# A Nanobody Against a DUF1659 Protein, One Round at a Time

The target is a DUF1659 domain-containing protein from Bacillota, and its sequence is: MSTYTLRRSCRLIDERKNKLDVEYFLIEEFSLKEQCKTYGIKVETRENGKLTDTCSVSDVSVKQDEAIYILEKMADYEVTAVTARDVIEDMAL

The starting nanobody, numbered straight along the chain rather than by an antibody scheme, is: QVQLQESGGGLVQAGGSLRLSCAASGSPVSTYAITWYRQAPGKQREWVATMFPNGNALYASSVEGRFTLSRDNAKNTVYLQMNSLKPEDTAVYYCNLYRSGTHYWGQGTQVTVSS

Structure prediction before any mutation:
């Protein structure tokens, strides 16, 4: 069973004045692969209120504070769903 | 119809610098994320850096501090300034624009860093 908790959000405005909303969720779930509770990150991108892209990365860390740190850095840099997996994989070593 | 053209690659000695260009047509570079990837022979494609619409840039840890993105909206071009180049940076560099569910790729430009 997975639990999704909204932790951060941001709003971007493109040159066409369209509103791009980005939401960052912490995923909590039991990983059969790791045999313990693990933490992941989900990013949702909405254009003018419509969900246009989503990215979920499970098992980012077994430590909640590590996953939250990565999530908050992503939000600070306004990372959208399209690049989220690349960024997460680079930061989670 | 979106088209991307990379240029500026070449052969350079370690420690040297190159500036790559990604010129776009059919879409403003300021509206969508522009991403540089690179691929060395026999390896998977690797994320390098992304310029976001608001002008923020994010870099892979392997290049942060050495590579810098910039954007010229009048020329509809994104630049990747690569300093302190290492042999490990040798790859074909591709730019990518992501628009409404579709990735647009350039043909790539070869960067070779000799030791």
């Amino acid at each position: 069973m997975s639990t999704y908790t909204l932790r951060r959000s941001c709003r971007l405005i493109d040159e066409r004045k369209n509103k791009l909303d980005v939401e960052y969720f912490l995923i909590e779930e039991f990983s059969l692969k790791e045999q313990c509770k693990t933490y992941g990150i989900k990013v949702e991108t909405r254009e003018n209120g419509k969900l246009t892209d989503t990215c979920s990365v499970s098992d980012v860390s077994v430590k909640q504070d590590e996953a939250i740190y990565i999530l908050e850095k992503m939000a600070d840099y306004e990372v959208t769903a399209v690049t989220a997996r690349d960024v997460i994989e680079d930061m989670a070593l | 119809q979106v088209q991307l053209q990379e240029s500026g690659g070449g052969l350079v000695q370690a420690g040297g610098s190159l500036r790559l260009s990604c010129a776009a047509s059919g879409s403003p570079v300021s509206t969508y994320a522009i991403t540089w990837y690179r691929q060395a022979p026999g390896k998977q494609r690797e994320w390098v850096a992304t310029m976001f619409p608001n002008g923020n840039a994010l870099y892979a840890s392997s290049v942060e501090g050495r590579f810098t993105l910039s954007r010229d909206n009048a020329k509809n071009t994104v630049y990747l300034q690569m300093n302190s180049l290492k042999p490990e940076d040798t790859a074909v560099y591709y730019c990518n624009l992501y628009r409404s569910g579709t990735h647009y790729w350039g043909q790539g430009t070869q960067v070779t860093v000799s030791s």

Every structure and every outcome below is a computed prediction, not a laboratory measurement.

## Round 1: T50H/N54K/A57F

Three substitutions arrive together, all in the binder's CDR2: T50H, N54K and A57F. What the old residues touch cannot be said, because the model does not settle on a reliable placement for the starting nanobody.

It is T50H/N54K/A57F that is being evaluated, and the resulting binder is predicted to be looser than the working design, which stays as it was. The new version has no reliable placement either, so H50, K54 and F57 cannot be assigned any contacts. The contacts offer no explanation here, and the three changes cannot be separated.

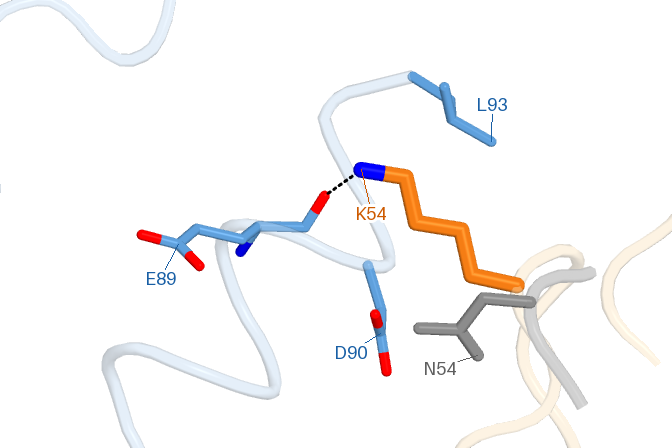
The N54K substitution, with the old side chain in gray, the new one in orange and target residues E89, D90 and L93 in blue; the old binder is laid onto the new pose. Each close-up shows one of several predicted models, with close polar atoms joined by dashes; the description keeps to bonds found in a majority of the models.

## Round 2: A33E

The single substitution A33E falls in the binder's CDR1. With the working design still lacking a dependable pose, the role of A33 is unknown, though alanine's small methyl group cannot form a side-chain hydrogen bond.

A33E leaves a far stronger binder, by prediction, and it is carried forward. The model now places the nanobody, and E33 hydrogen-bonds to the target's T80 and T83. A likely reason is polarity: a carboxylate is a natural partner for threonine hydroxyls, and alanine has nothing comparable to offer.

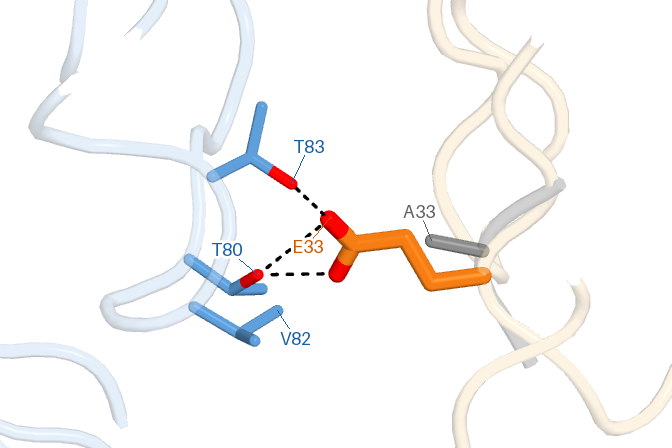
The A33E substitution beside target residues T80, V82 and T83.

## Round 3: L58N

The substitution is L58N, at the end of CDR2. In the working design, L58 rests against the target's Y77 and V87, a greasy contact with an aromatic ring and an aliphatic side chain.

After L58N, the binder is predicted to hold on to the target far more loosely than the working design does, so L58 is kept. N58 comes without a trustworthy pose, and its contacts are unknown. The probable cause is polarity, since an amide is a poor substitute for leucine against a hydrophobic surface.

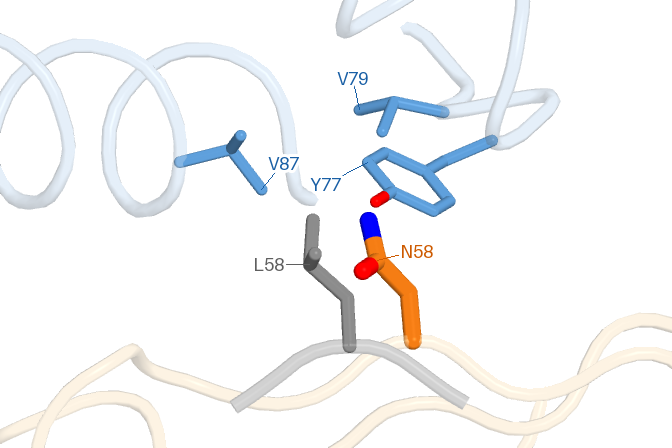
The L58N substitution, with target residues Y77, V79 and V87.

## Round 4: R99F

R99F changes a CDR3 residue. R99 lies against the target's R16, and the two positive charges sit close together, which looks like a liability.

The predicted affinity of the R99F variant, set against the working design, comes out behind, and R99 stays. F99 now leans on the target's D14. Removing the like-charge pair does not pay off in the prediction, perhaps because an uncharged ring has little to offer an acidic neighbor.

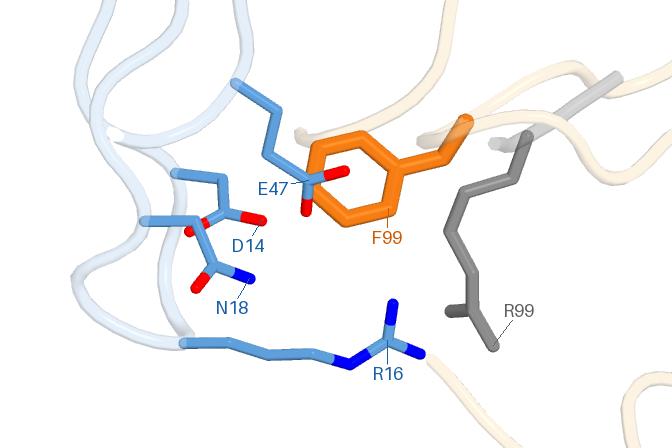
The R99F substitution, with target residues D14, R16, N18 and E47.

## Round 5: P28T/L58V/H103R

Three substitutions come together: P28T in CDR1, L58V in CDR2 and H103R in CDR3. P28 has no lasting contact with the target, L58 covers Y77 and V87, and H103 only grazes V82.

For P28T/L58V/H103R against the target, the prediction is favorable, and all three are carried forward. T28 still has no lasting contact, V58 keeps Y77 but lets go of V87, and R103 grazes V82 much as H103 did. Elsewhere, the binder's E33 now also rests on the target's T80 and V82, and the binder's Y37 reaches D86, while the hydrogen bond from S100 to the target's E47 disappears. The added contacts may account for the gain, but nothing here shows which substitution earns it.

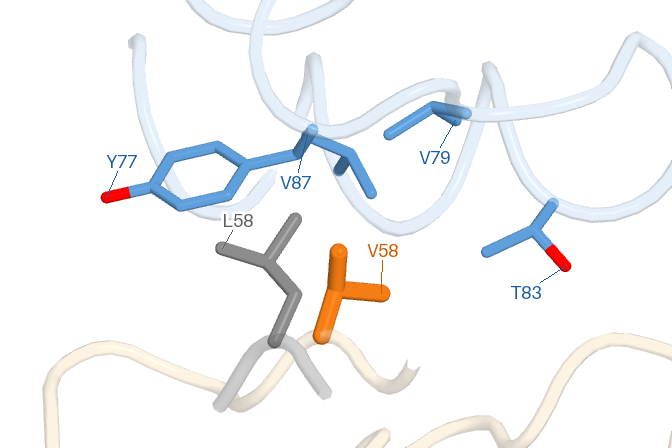
The L58V substitution, with target residues Y77, V79, T83 and V87.

## Round 6: E33V

E33V returns to the CDR1 position from Round 2. E33 hydrogen-bonds to the target's T80 and T83 and also lies against T80 and V82.

It is E33V that is being evaluated, and the resulting binder is predicted to be far looser than the working design, which keeps E33. The variant has no dependable pose, so V33 has no contacts to report. Valine's side chain cannot hydrogen-bond, and that is the likely loss.

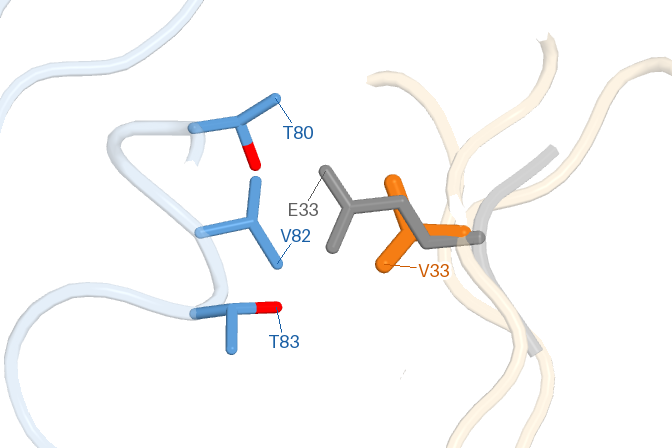
The E33V substitution, with the variant laid onto the earlier design's pose and target residues T80, V82 and T83 shown.

## Round 7: T31S/P53N/R103L

This round combines T31S in CDR1, P53N in CDR2 and R103L in CDR3. All three old residues make only marginal contact with the target: T31 with R16, P53 with D14 and R103 with V82.

T31S/P53N/R103L leaves a far weaker binder, by prediction, and none of the three is kept. S31 still skims R16, N53 sits more firmly on D14, and L103 has no steady partner. The binder's E33 also loses its packing against V82. These modest shifts do not explain so large a drop, and the blame cannot be divided among the three.

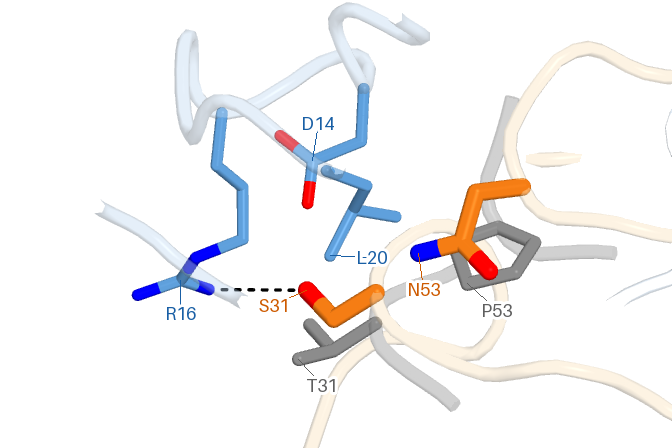
The P53N and T31S substitutions, with target residues D14, R16 and L20.

## Round 8: A57T

A57T is a single change in CDR2, at a position where the old alanine has no lasting contact with the target.

After A57T, the binder is predicted to hold on to the target more tightly than the working design does, and the substitution is carried forward. T57 makes no steady contact either, so any benefit must be indirect. Around it, the binder's T31 settles on the target's R16, P53 on L20, and R99 forms a salt bridge with D14. In exchange, E33 no longer packs against T80, and Y37 loses its contacts with D86. The new pairing of opposite charges may be part of the gain, though how residue 57 brings it about is not clear.

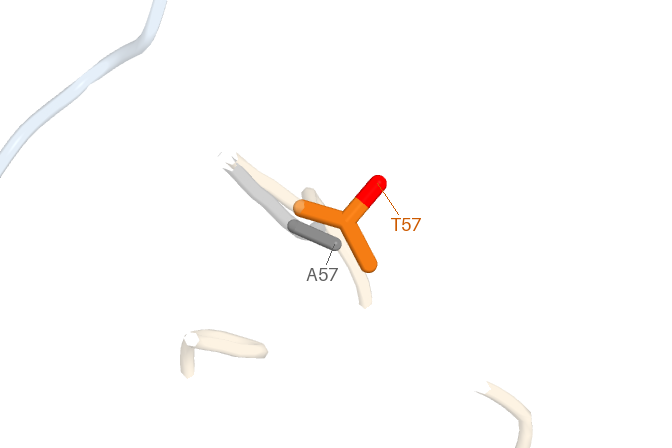
The A57T substitution, with no target residue close enough to be drawn.

## Round 9: S100R

S100R falls in CDR3. S100 hydrogen-bonds to the target's E47 and rests on T52.

The predicted affinity of the S100R variant, set against the working design, comes out behind, so S100 remains. R100 finds no steady partner, despite the acidic E47 nearby. The binder's R99 loses both its salt bridge with D14 and its packing on L20, and P53 also leaves L20. E33 regains T80 and Y37 regains D86, but evidently without making up the difference. Size is the likeliest problem: a long arginine replaces a small serine.

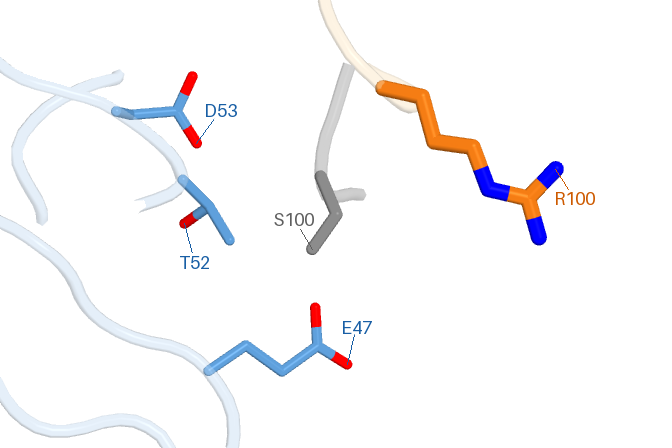
The S100R substitution, with target residues E47, T52 and D53.

## Round 10: N54R

N54R changes a CDR2 residue that packs on the target's L12 and hydrogen-bonds to E78.

For N54R against the target, the prediction is unfavorable, and N54 stays. R54 does form a salt bridge with E78, but its contact with L12 is gone. The binder's N56 switches its hydrogen bond from E78 to the backbone of Y77, and W47 comes away from T83. A plausible reading is that the added charge does not repay the lost packing.

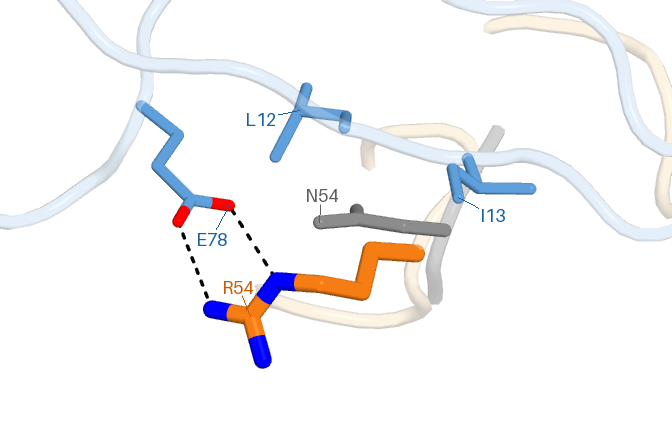
The N54R substitution, with target residues L12, I13 and E78.

## Round 11: R99K

R99K keeps the positive charge at this CDR3 position. In the current working design, R99 forms salt bridges with the target's D14 and E47 and packs on L20.

It is R99K that is being evaluated, and the resulting binder is predicted to be looser than the working design, which keeps R99. K99 has no steady contact. The binder's S100 loses E47 and T52, and P53 loses L20, while E33 regains T80 and Y37 regains D86. Since lysine carries the same charge, charge alone does not seem to be enough here; arginine's larger head group probably matters too.

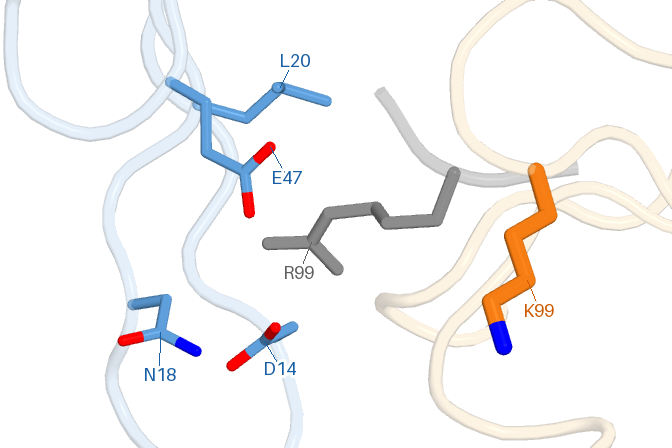
The R99K substitution, with target residues D14, N18, L20 and E47.

## Round 12: S30E/E33I/R99D

Two CDR1 substitutions, S30E and E33I, join R99D in CDR3. S30 packs on the target's E15, E33 hydrogen-bonds to T80 and T83, and R99 holds D14 and E47 through salt bridges while resting on L20.

S30E/E33I/R99D leaves a far weaker binder, by prediction, and all three are dropped. No reliable pose emerges, so the new contacts are unknown. Charge offers a likely explanation, since E30 and D99 would bring negative groups toward acidic target residues, but the three effects cannot be told apart.

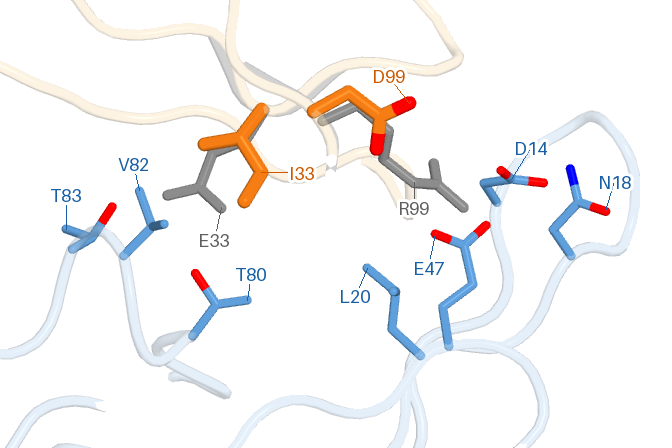
The R99D and E33I substitutions, with the variant laid onto the earlier design's pose and target residues D14, N18, L20, E47, T80, V82 and T83 shown.

## Round 13: E33A

E33A puts the starting alanine back into CDR1, on its own. The residue it replaces hydrogen-bonds to the target's T80 and T83.

After E33A, the binder is predicted to hold on to the target far more loosely than the working design does, and E33 is retained. A33 comes with no trustworthy pose. As with valine, the likely cost is the loss of a side chain that can hydrogen-bond to the threonines.

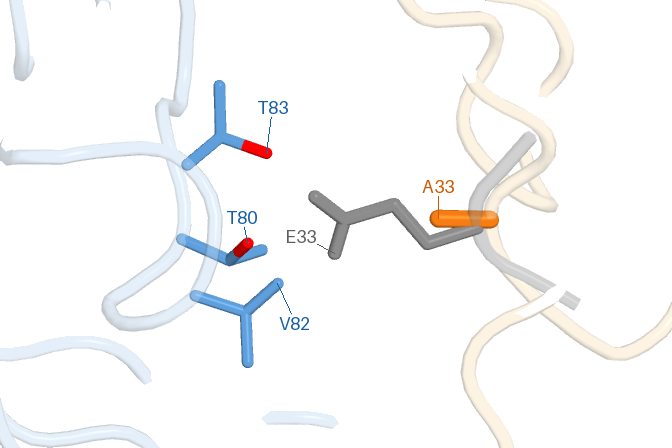
The E33A substitution, with the variant laid onto the earlier design's pose and target residues T80, V82 and T83 shown.

## Round 14: N56W

N56W puts a large aromatic residue into CDR2, where N56 hydrogen-bonds to the target's E78.

The predicted affinity of the N56W variant, set against the working design, comes out far behind, and N56 stays. The model cannot place W56 reliably. Bulk is the probable difficulty, along with the loss of a compact polar group facing an acidic residue.

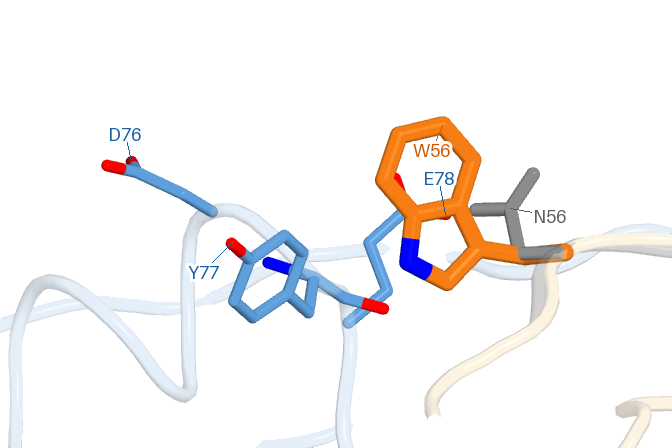
The N56W substitution, with the variant laid onto the earlier design's pose and target residues D76, Y77 and E78 shown.

## Round 15: Y98L

Y98L changes a CDR3 tyrosine that hydrogen-bonds to the target's D53 and packs on both D53 and V82.

For Y98L against the target, the prediction is strongly unfavorable, and Y98 is kept. L98 has no dependable pose. Leucine is greasy enough for V82 but has no hydroxyl for D53, which is the likely shortfall.

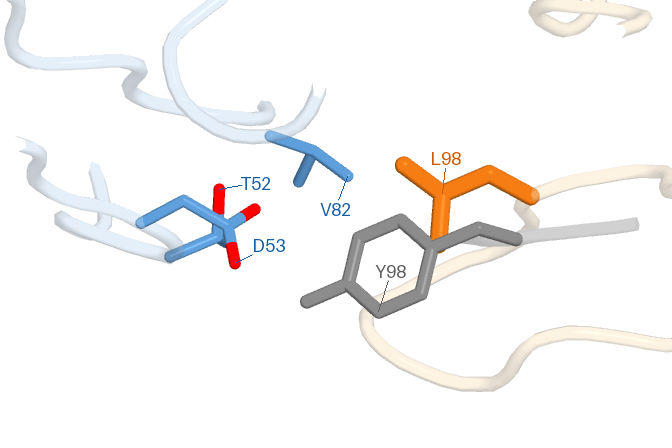
The Y98L substitution, with target residues T52, D53 and V82.

## Round 16: S100A

S100A trims the CDR3 serine that hydrogen-bonds to the target's E47 and rests on T52.

It is S100A that is being evaluated, and the resulting binder is predicted to be about as tight as the working design, which is left unchanged. A100 still packs on T52 but gives up the hydrogen bond. The binder's R99 gains packing on E47, while P53 loses L20. The serine's hydrogen bond therefore seems to contribute little overall.

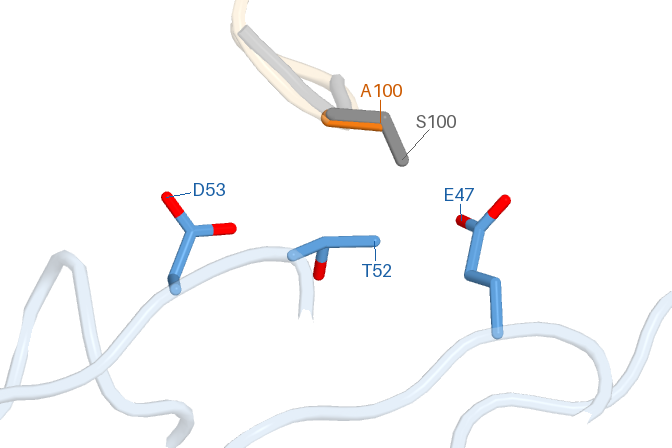
The S100A substitution, with target residues E47, T52 and D53.

## Round 17: S30T/T31E/S100L

S30T and T31E in CDR1 come with S100L in CDR3. S30 packs on the target's E15, T31 on R16, and S100 on T52, with a hydrogen bond to E47.

S30T/T31E/S100L leaves a weaker binder, by prediction, and the working design stands. T30 keeps E15, E31 adds a salt bridge with R16, and L100 keeps only T52. Meanwhile, the binder's R99 loses its salt bridge with D14 and its hold on L20, and P53 also leaves L20. The new salt bridge apparently does not offset these losses, though no single substitution can be blamed.

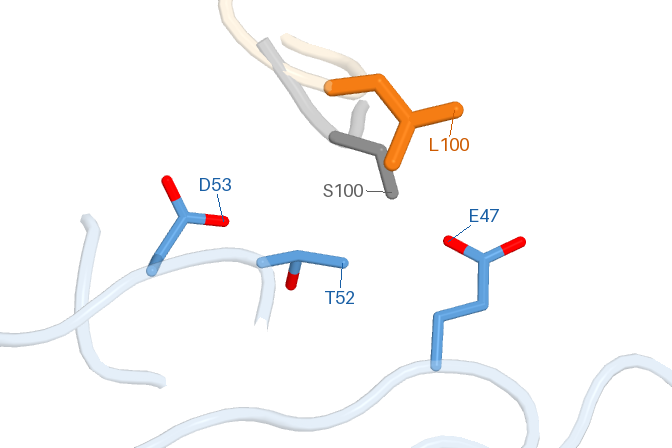
The S100L substitution, with target residues E47, T52 and D53.

## The Best Design

The best design overall is the one reached in Round 8. It differs from the start by P28T, A33E, A57T, L58V and H103R, and is predicted to bind far better: QVQLQESGGGLVQAGGSLRLSCAASGSTVSTYEITWYRQAPGKQREWVATMFPNGNTVYASSVEGRFTLSRDNAKNTVYLQMNSLKPEDTAVYYCNLYRSGTRYWGQGTQVTVSS

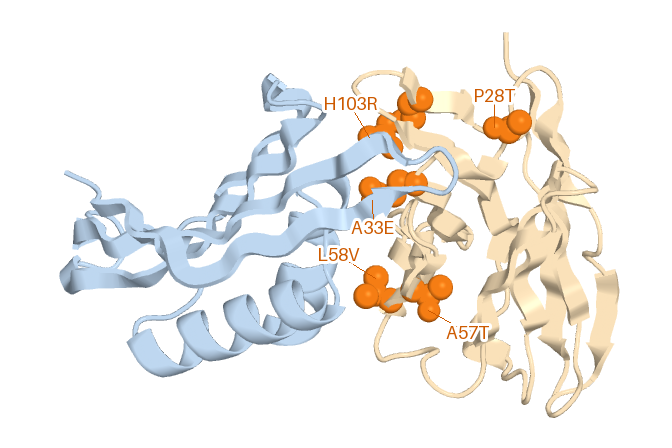
The whole final complex, with the target in pale blue, the binder in pale orange and the side chains that differ from the start as orange spheres.

## What This Target Wants from a Binder

The predictions favor a glutamate at binder position 33, facing the target's T80 and T83. Alanine and valine each do far worse there on their own, and isoleucine appears only in a failed combination. This is the clearest lesson of the series.

CDR3 needs a tyrosine at 98, to meet D53 and V82, and an arginine at 99, to meet D14, E47 and L20. Phenylalanine and lysine both fall short at 99. Position 100 favors a small residue: serine and alanine come out about even, arginine is worse, and leucine is doubtful because it was tried only alongside other changes.

In CDR2, position 58 should stay hydrophobic to cover Y77. Asparagine is far worse, while valine is acceptable, although its own contribution was never isolated. Asparagine suits both 54 and 56, near E78; arginine at 54 and tryptophan at 56 are predicted to cost affinity. Threonine at 57 helps without touching the target.

Several residues that were never varied also contribute to the modelled interface. W47 and F52 supply hydrophobic packing, R71 forms a salt bridge with the target's E15, and N73 hydrogen-bonds to that same residue.

What to avoid is a polar residue at 58, a greasy one at 33, or bulk at 56 and 100. Negative charge near D14, E15 and E47 also looks risky, though it was tested only in combination. Nor should a new salt bridge be taken as a gain in itself: N54R forms one and is still predicted to bind less well.